Side-chain swaps in a nanobody against dynein light chain roadblock

The nanobody covered a mixed surface of its target, dynein light chain roadblock: parts of two helices, together with neighbouring strands and loops, where hydrophobic side chains lay among polar and charged ones. All structures and binding effects described here were computed, and none was measured.

Target sequence: MIGPVTSQEVEETLKRIQSHKGVVGTIVVNNEGIPVKSTLDNTTTVQYAGLMSQLADKARSVVRDLDPSNDMTFLRVRSKKHEIMVAPDKDFILIVIQNPTD

Starting nanobody: EVQLLESGGGEVQPGGSLRLSCAASGFTFSDSVLSWYRQAPGKQREWVSTIYVTSITNYAESVKGRFTISRDNAKNTLYLQMSSLRAEDTAVYYCAKLAPGRLGPDTPDEYDYWGQGTLVTVKP

Structure prediction before any mutation:
């Protein structure tokens, strides 16, 4: 079980990321697609986690299909209102939502 | 029905302190992103501070180091501790709840519920 120490490390990572200018939300999703930590309300968390996890899975497959020796390290999607970064880690996926910066 | 009720405003000398409270009901307080805004006479509402579900906080640059946002989930109450108050802090202060599915914190249109406000006056 990922216990209190791992949970505290996740919280410190969320705090550090959330302190960056323009970051408006951070979500951690486990291997099973379940949000385990989020700075956002549950409705927003479930909506983003589900959709972005599915998109990231497809993007990972595309990278692997193009070069089987390669691995996606992050996915960044910029829209009119936001930029969403999805970064796989060993045991989870990190989703960071931010205002677009230019 | 969602309700937000601010209290604790009043008159204070420059350099003084006040603590604002926002009593909340009608929604799951612990699952909400909450903010303080303020509006000075003749000006637009200005974002002051946000507290996230995880109790991580962000502040407008003009209040950073002087104001502290906090929440008490057991009491369904949001707080703003203000210190080192200045004349420019004079405003009506509002608490606000971010709408589900929306992202803020400094965009007032993303908030679905607002309190009626509490007046803070910092004497010249």
């Amino acid at each position: 079980m990922i216990g209190p120490v791992t949970s505290q490390e996740v919280e410190e990572t969320l705090k550090r990321i959330q302190s960056h200018k323009g970051v408006v939300g951070t979500i951690v999703v486990n291997n099973e697609g379940i949000p385990v930590k989020s700075t956002l309300d549950n409705t927003t968390t479930v909506q983003y986690a589900g959709l972005m996890s599915q998109l990231a899975d497809k993007a990972r497959s595309v990278v692997r299909d193009l070069d089987p020796s390669n691995d996606m390290t992050f996915l960044r999607v910029r829209s009119k209102k936001h930029e969403i970064m999805v970064a796989p880690d060993k045991d989870f996926i990190l989703i960071v939502i931010q205002n677009p910066t230019d | 029905e969602v309700q937000l009720l601010e209290s604790g405003g009043g008159e204070v000398q420059p350099g003084g302190s006040l603590r604002l409270s926002c009593a909340a009901s009608g929604f799951t307080f612990s699952d909400s992103v909450l903010s303080w805004y303020r509006q000075a006479p003749g000006k637009q509402r200005e974002w002051v501070s946000t507290i996230y579900v995880t109790s991580i906080t962000n502040y407008a640059e003009s209040v950073k180091g002087r104001f502290t946002i906090s929440r008490d989930n057991a009491k369904n109450t949001l707080y703003l501790q203000m210190s080192s108050l200045r004349a420019e802090d004079t405003a009506v202060y509002y608490c606000a709840k971010l709408a589900p599915g929306r992202l803020g914190p400094d965009t007032p249109d993303e908030y679905d519920y607002w309190g009626q406000g509490t007046l803070v006056t910092v004497k010249p």

Residues are numbered sequentially along each chain, not by an antibody scheme. Each mutant was made from, and compared with, the best design so far, called the template.

P100K, in the nanobody's CDR3, was predicted to perform worse than the template. The proline had rested against target T43, and with lysine the complex could not be modelled reliably. Proline restricts the backbone, so the swap may have loosened the loop.

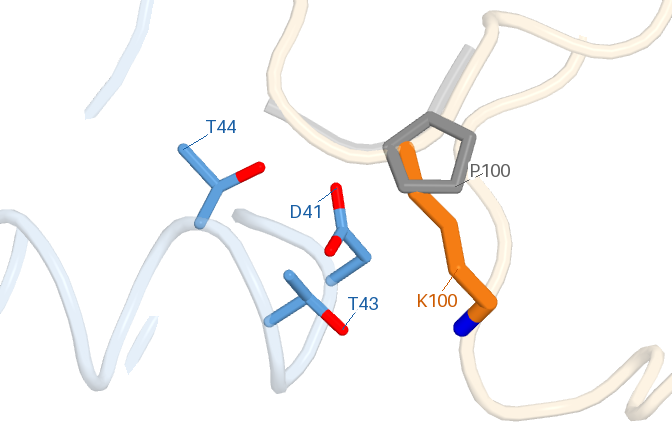
P100K near target D41, T43 and T44, with the old side chain gray, the new one orange and target residues blue. Only one of the repeated predictions is pictured each time, with dashes for its possible hydrogen bonds; only those that persist from model to model count as bonds in the text.

The predicted affinity of N58D, in CDR2, came out ahead. The asparagine had only grazed target V23, and the aspartate made no lasting contact, so the contacts did not explain the gain. This mutant became the template.

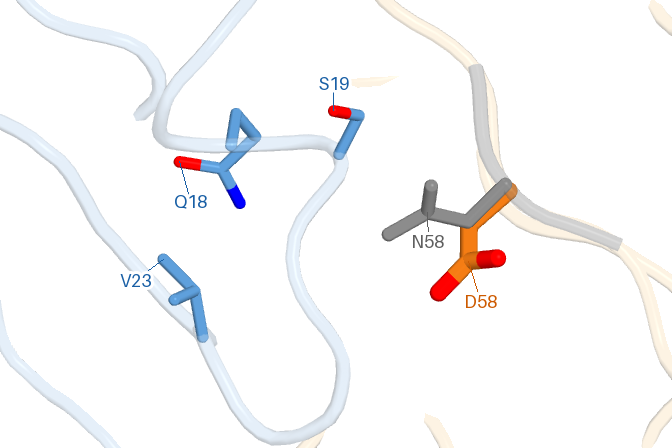
N58D with target Q18, S19 and V23.

T54Y, also in CDR2, was expected to disfavor complex formation. The threonine had lain against target K37, whereas the mutant had no convincing placement. A bulky ring may have been hard to fit there.

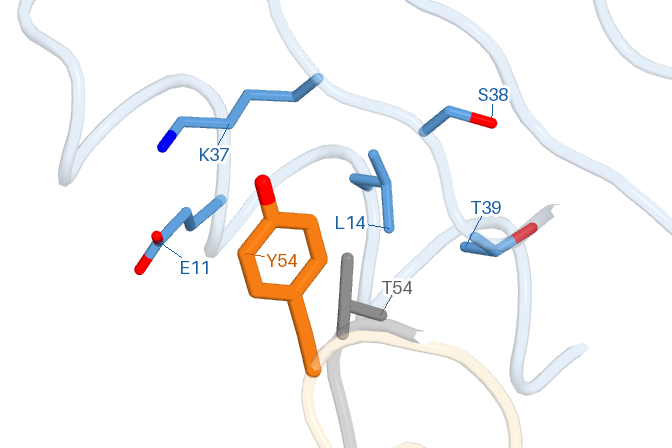
T54Y with target E11, K37, S38 and T39.

P100E performed far worse than the template in the predictions. The proline that met target T43 was gone, and again no reliable complex emerged. Since both charges had fared badly, losing the ring seemed a likelier shared cause than the sign of the charge.

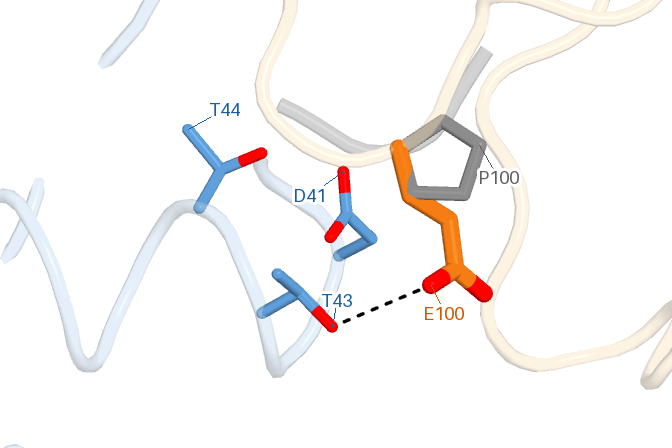
P100E with target D41, T43 and T44.

The computed affinity of G104D, in CDR3, came out far ahead. Glycine had only brushed target V24, while aspartate formed a hydrogen bond with target H82. A carboxylate is a good partner for histidine, and this bond apparently outweighed the loss of packing between nanobody P105 and target V24. The template now carried N58D+G104D.

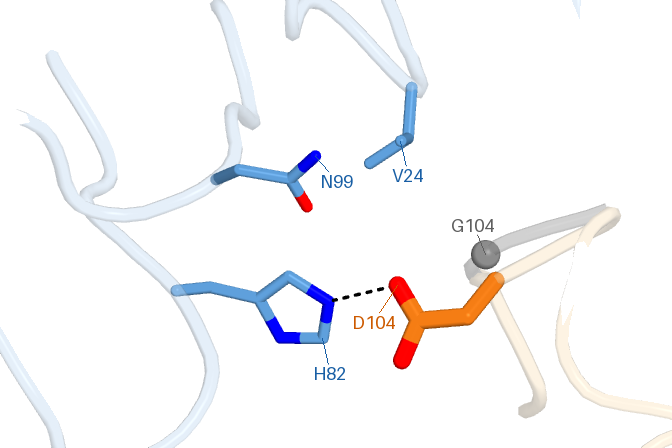
G104D with target V24, H82 and N99.

L103S, next door in CDR3, was predicted to strongly disfavor complex formation. The leucine had nestled among target L40, Y48, H82 and I97, and without it the nanobody could not be placed with confidence. Serine was probably too small and polar for this largely hydrophobic cluster.

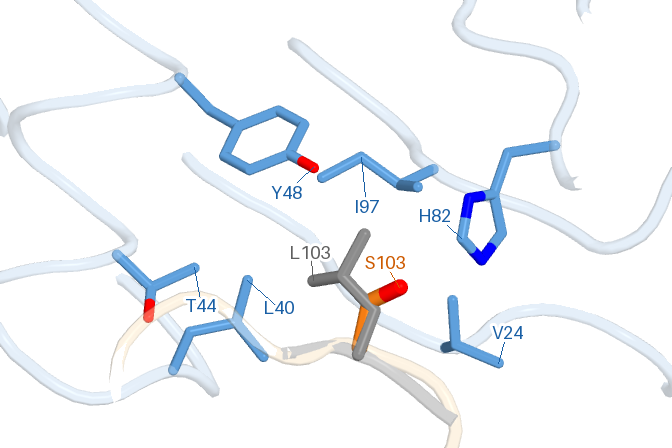
L103S laid onto the template's pose, with target L40, Y48, H82 and I97.

Y52K, in CDR2, was modelled as performing far worse than the template. The tyrosine had lain against target Q18 and T39; the mutant's position was uncertain. A flexible, charged chain was presumably a poor substitute for a broad ring.

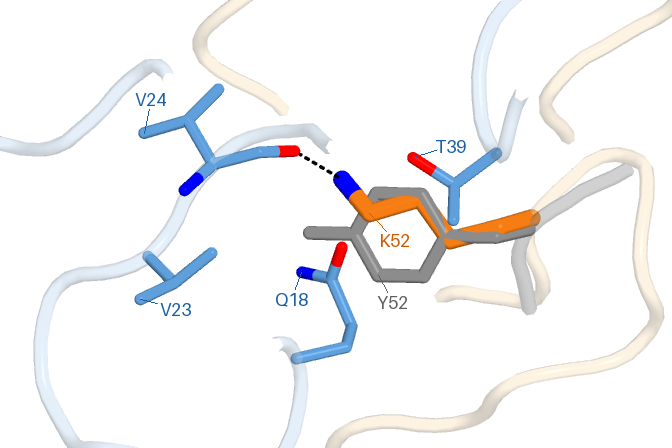
Y52K with target Q18, V23, V24 and T39.

The predicted affinity of V53H fell far behind. This CDR2 valine had touched target T39 and L40, while its backbone formed a hydrogen bond with the backbone of T39. The mutant gave no trustworthy arrangement. A backbone bond still requires the side chain to fit, and the larger, more polar histidine may have prevented that close approach.

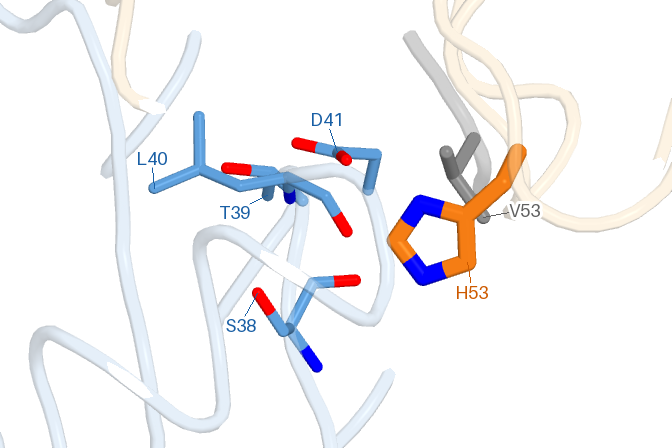
V53H with target S38, T39, L40 and D41.

L103R was expected to weigh heavily against complex formation. Leucine's packing with target L40, Y48, H82 and I97 gave way to an unresolved interface. Arginine has ample length, so together with the serine result this suggested a need for nonpolar bulk of the right shape.

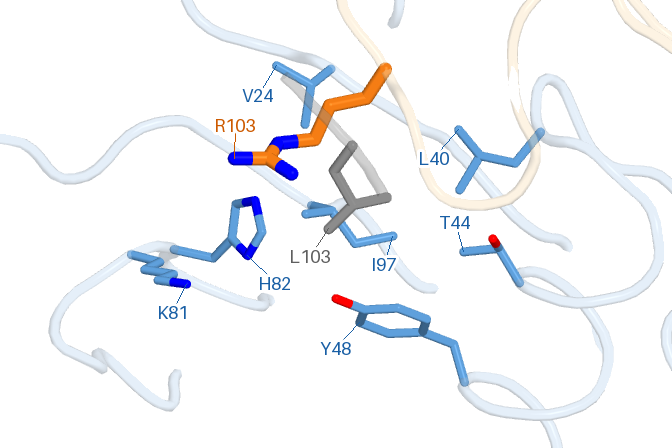
L103R with target L40, Y48, K81, H82 and I97.

Y52L was predicted to perform worse than the template. Leucine kept the tyrosine's contacts with target Q18 and T39, and nanobody T54 gained packing against target T39. The setback was smaller than with lysine, suggesting that an aliphatic side chain could do part of the ring's job.

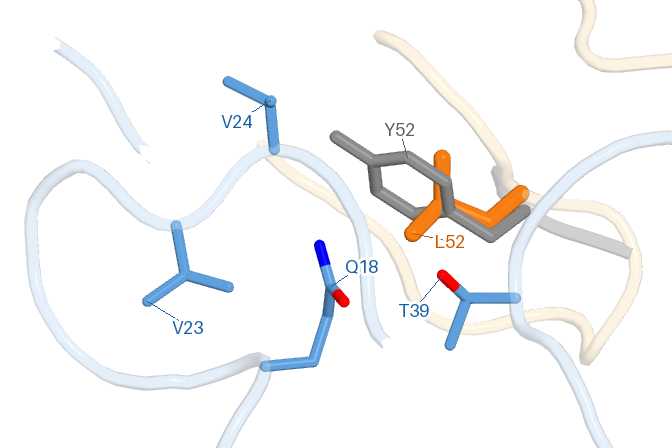
Y52L with target Q18, V23, V24 and T39.

The computed affinity of I56V, in CDR2, came out behind. Isoleucine had reached both K15 and Q18 on a target helix, but valine, one carbon smaller, reached only Q18. A new contact between nanobody Y52 and target L40 evidently did not compensate.

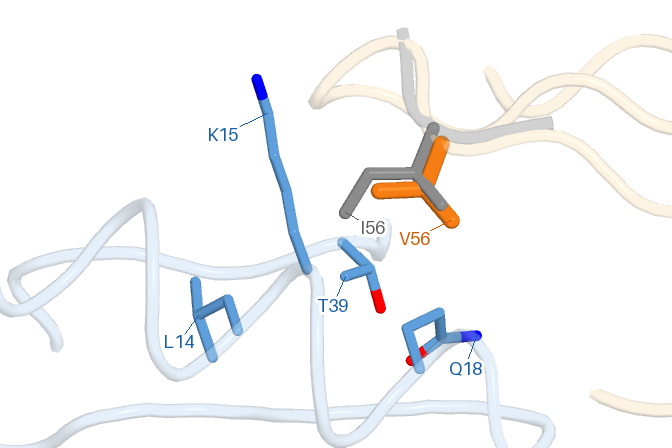
I56V with target L14, K15 and Q18.

D31S, in CDR1, was predicted to strongly disfavor complex formation. The aspartate had sat against target D41 and N42 and formed a hydrogen bond with the N42 backbone. Serine removed the like charge beside target D41, yet left no dependable model of the complex. The aspartate's bond and fit were probably worth more than the repulsion cost.

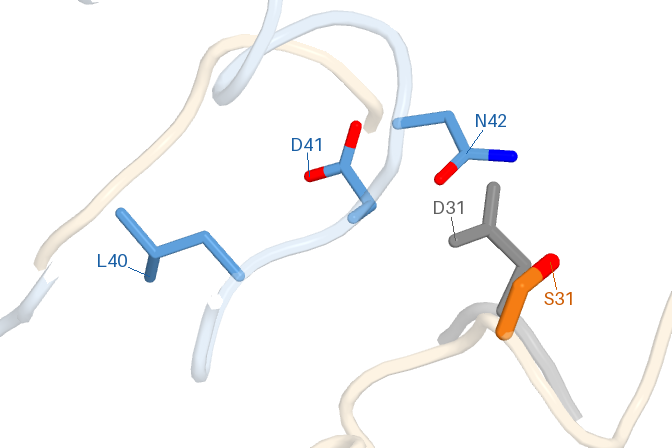
D31S with target L40, D41 and N42.

I56L performed worse than the template in the modelling. Leucine retained the contacts with target K15 and Q18 and added target L14, so contacts alone did not explain the decline. Taken with the valine result, it hinted that isoleucine's length and branching both mattered.

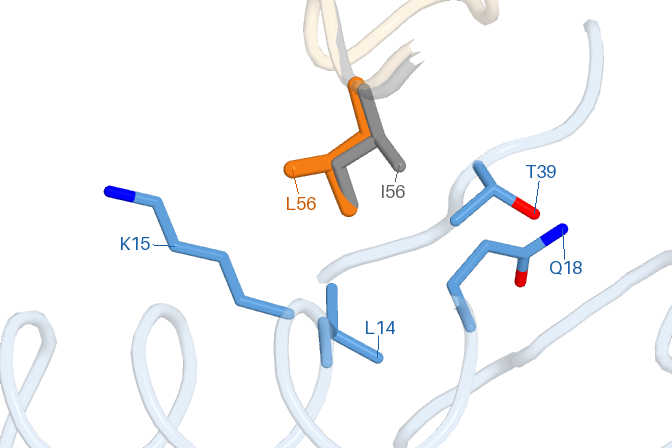
I56L with target L14, K15 and Q18.

The predicted affinity of T54R came out ahead. In this template, threonine only skimmed target K37, S38 and T39. Arginine lay against target E11, K37 and S38 and formed a salt bridge with E11, which plausibly outweighed the nearby positive charge of K37. Nanobody V33 and Y52 also gained packing against target L40 and V24, respectively. The template became N58D+G104D+T54R.

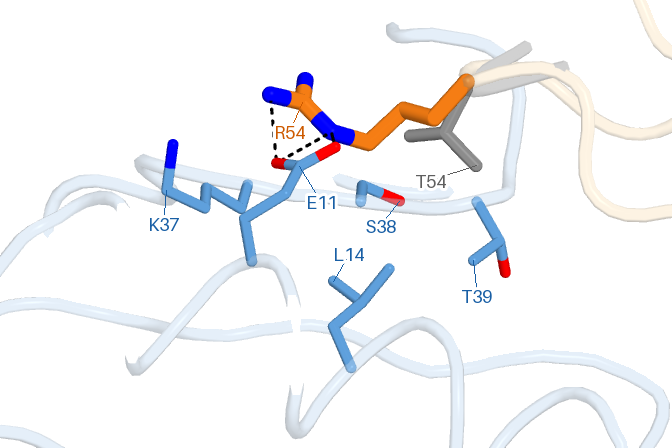
T54R with target E11, K37, S38 and T39.

G101H, in CDR3, was expected to disfavor complex formation. Histidine kept the glycine's backbone hydrogen bond to target T44, added packing with target T43 and Q47, and formed a hydrogen bond with Q47. These extra contacts did not account for the loss; perhaps the loop relied on a backbone shape that glycine adopts more easily.

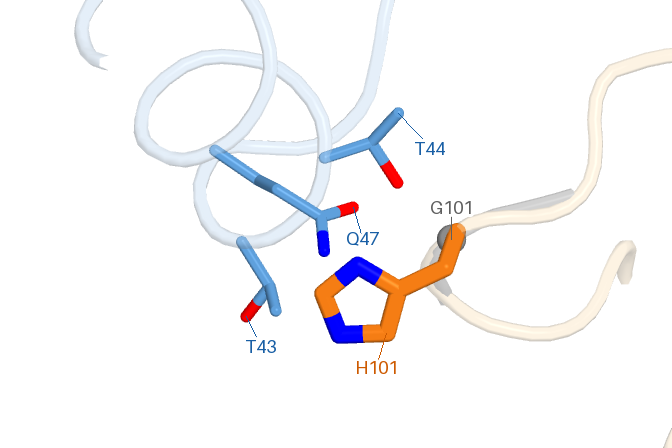
G101H with target T43, T44 and Q47.

R54F was predicted to perform far worse than the template. Phenylalanine still touched target E11 and K37, but lost target S38 and the salt bridge. As with tyrosine earlier, bulk without positive charge seemed ill suited to this site.

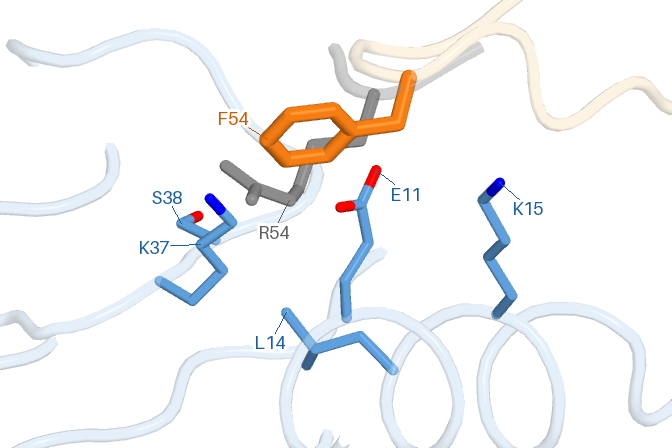
R54F with target E11, K37 and S38.

The computed affinity of D31F fell far behind. Where aspartate had engaged target D41 and N42, the mutant had no credible binding geometry. A phenylalanine side chain cannot make the hydrogen bond to the N42 backbone, and it may also have crowded the site.

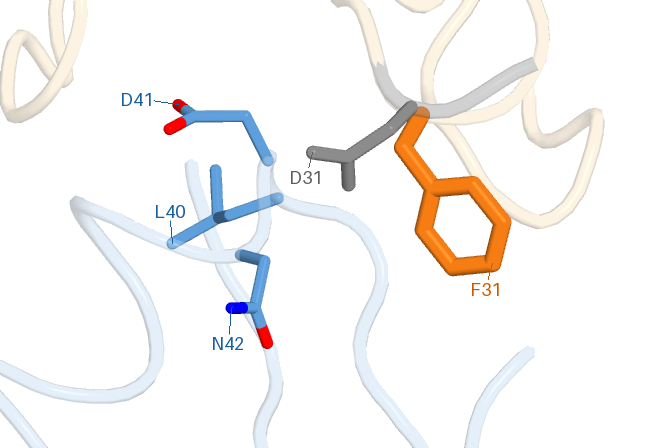
D31F laid onto the template's pose, with target L40, D41 and N42.

R54D was predicted to greatly hinder complex formation. Aspartate touched only target T39, giving up all of arginine's contacts, while nanobody V33 and Y52 lost their packing with target L40 and V24. Reversing the charge removed the salt bridge to target E11 and may have introduced repulsion.

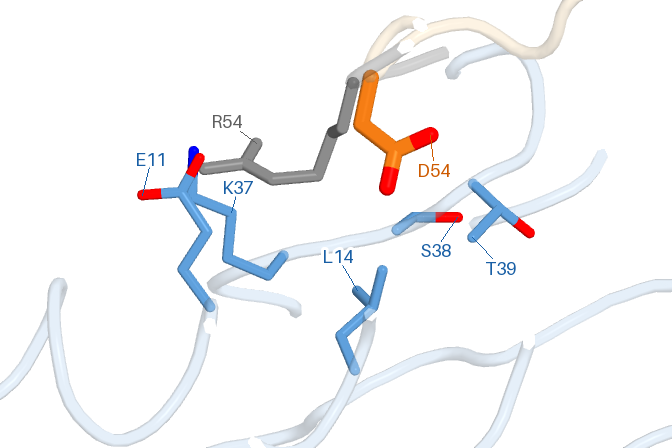
R54D with target E11, K37, S38 and T39.

The best design overall was T54R+N58D+G104D. It was predicted to bind far better than the starting nanobody, and its interface was modelled with confidence.

Final nanobody: EVQLLESGGGEVQPGGSLRLSCAASGFTFSDSVLSWYRQAPGKQREWVSTIYVRSITDYAESVKGRFTISRDNAKNTLYLQMSSLRAEDTAVYYCAKLAPGRLDPDTPDEYDYWGQGTLVTVKP

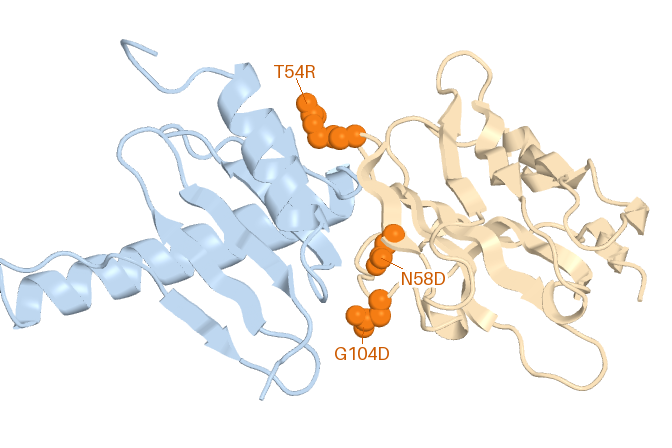
The whole final complex, with the target pale blue, the nanobody pale orange and the side chains changed by T54R+N58D+G104D as orange spheres.

For this target, the predictions favored a CDR3 with hydrophobic L103 set among target L40, Y48, H82 and I97, and with D104 accepting a hydrogen bond from target H82. They also favored keeping nanobody P100 and G101, possibly for loop shape. In CDR2 they preferred an aromatic ring at 52, a compact valine at 53 against target T39 and L40, a long positive side chain at 54 reaching target E11, and isoleucine at 56. Aspartate at nanobody position 58 helped for no visible reason, and aspartate at 31 was worth keeping despite its acidic neighbour on the target.

The swaps to avoid, by the same predictions, were polar or charged replacements at nanobody positions 52, 53 and 103, either charge at 100, aromatic or acidic residues at 54, and serine or phenylalanine at 31. Neither adding contacts nor removing a like-charge pair was enough in itself to improve predicted binding.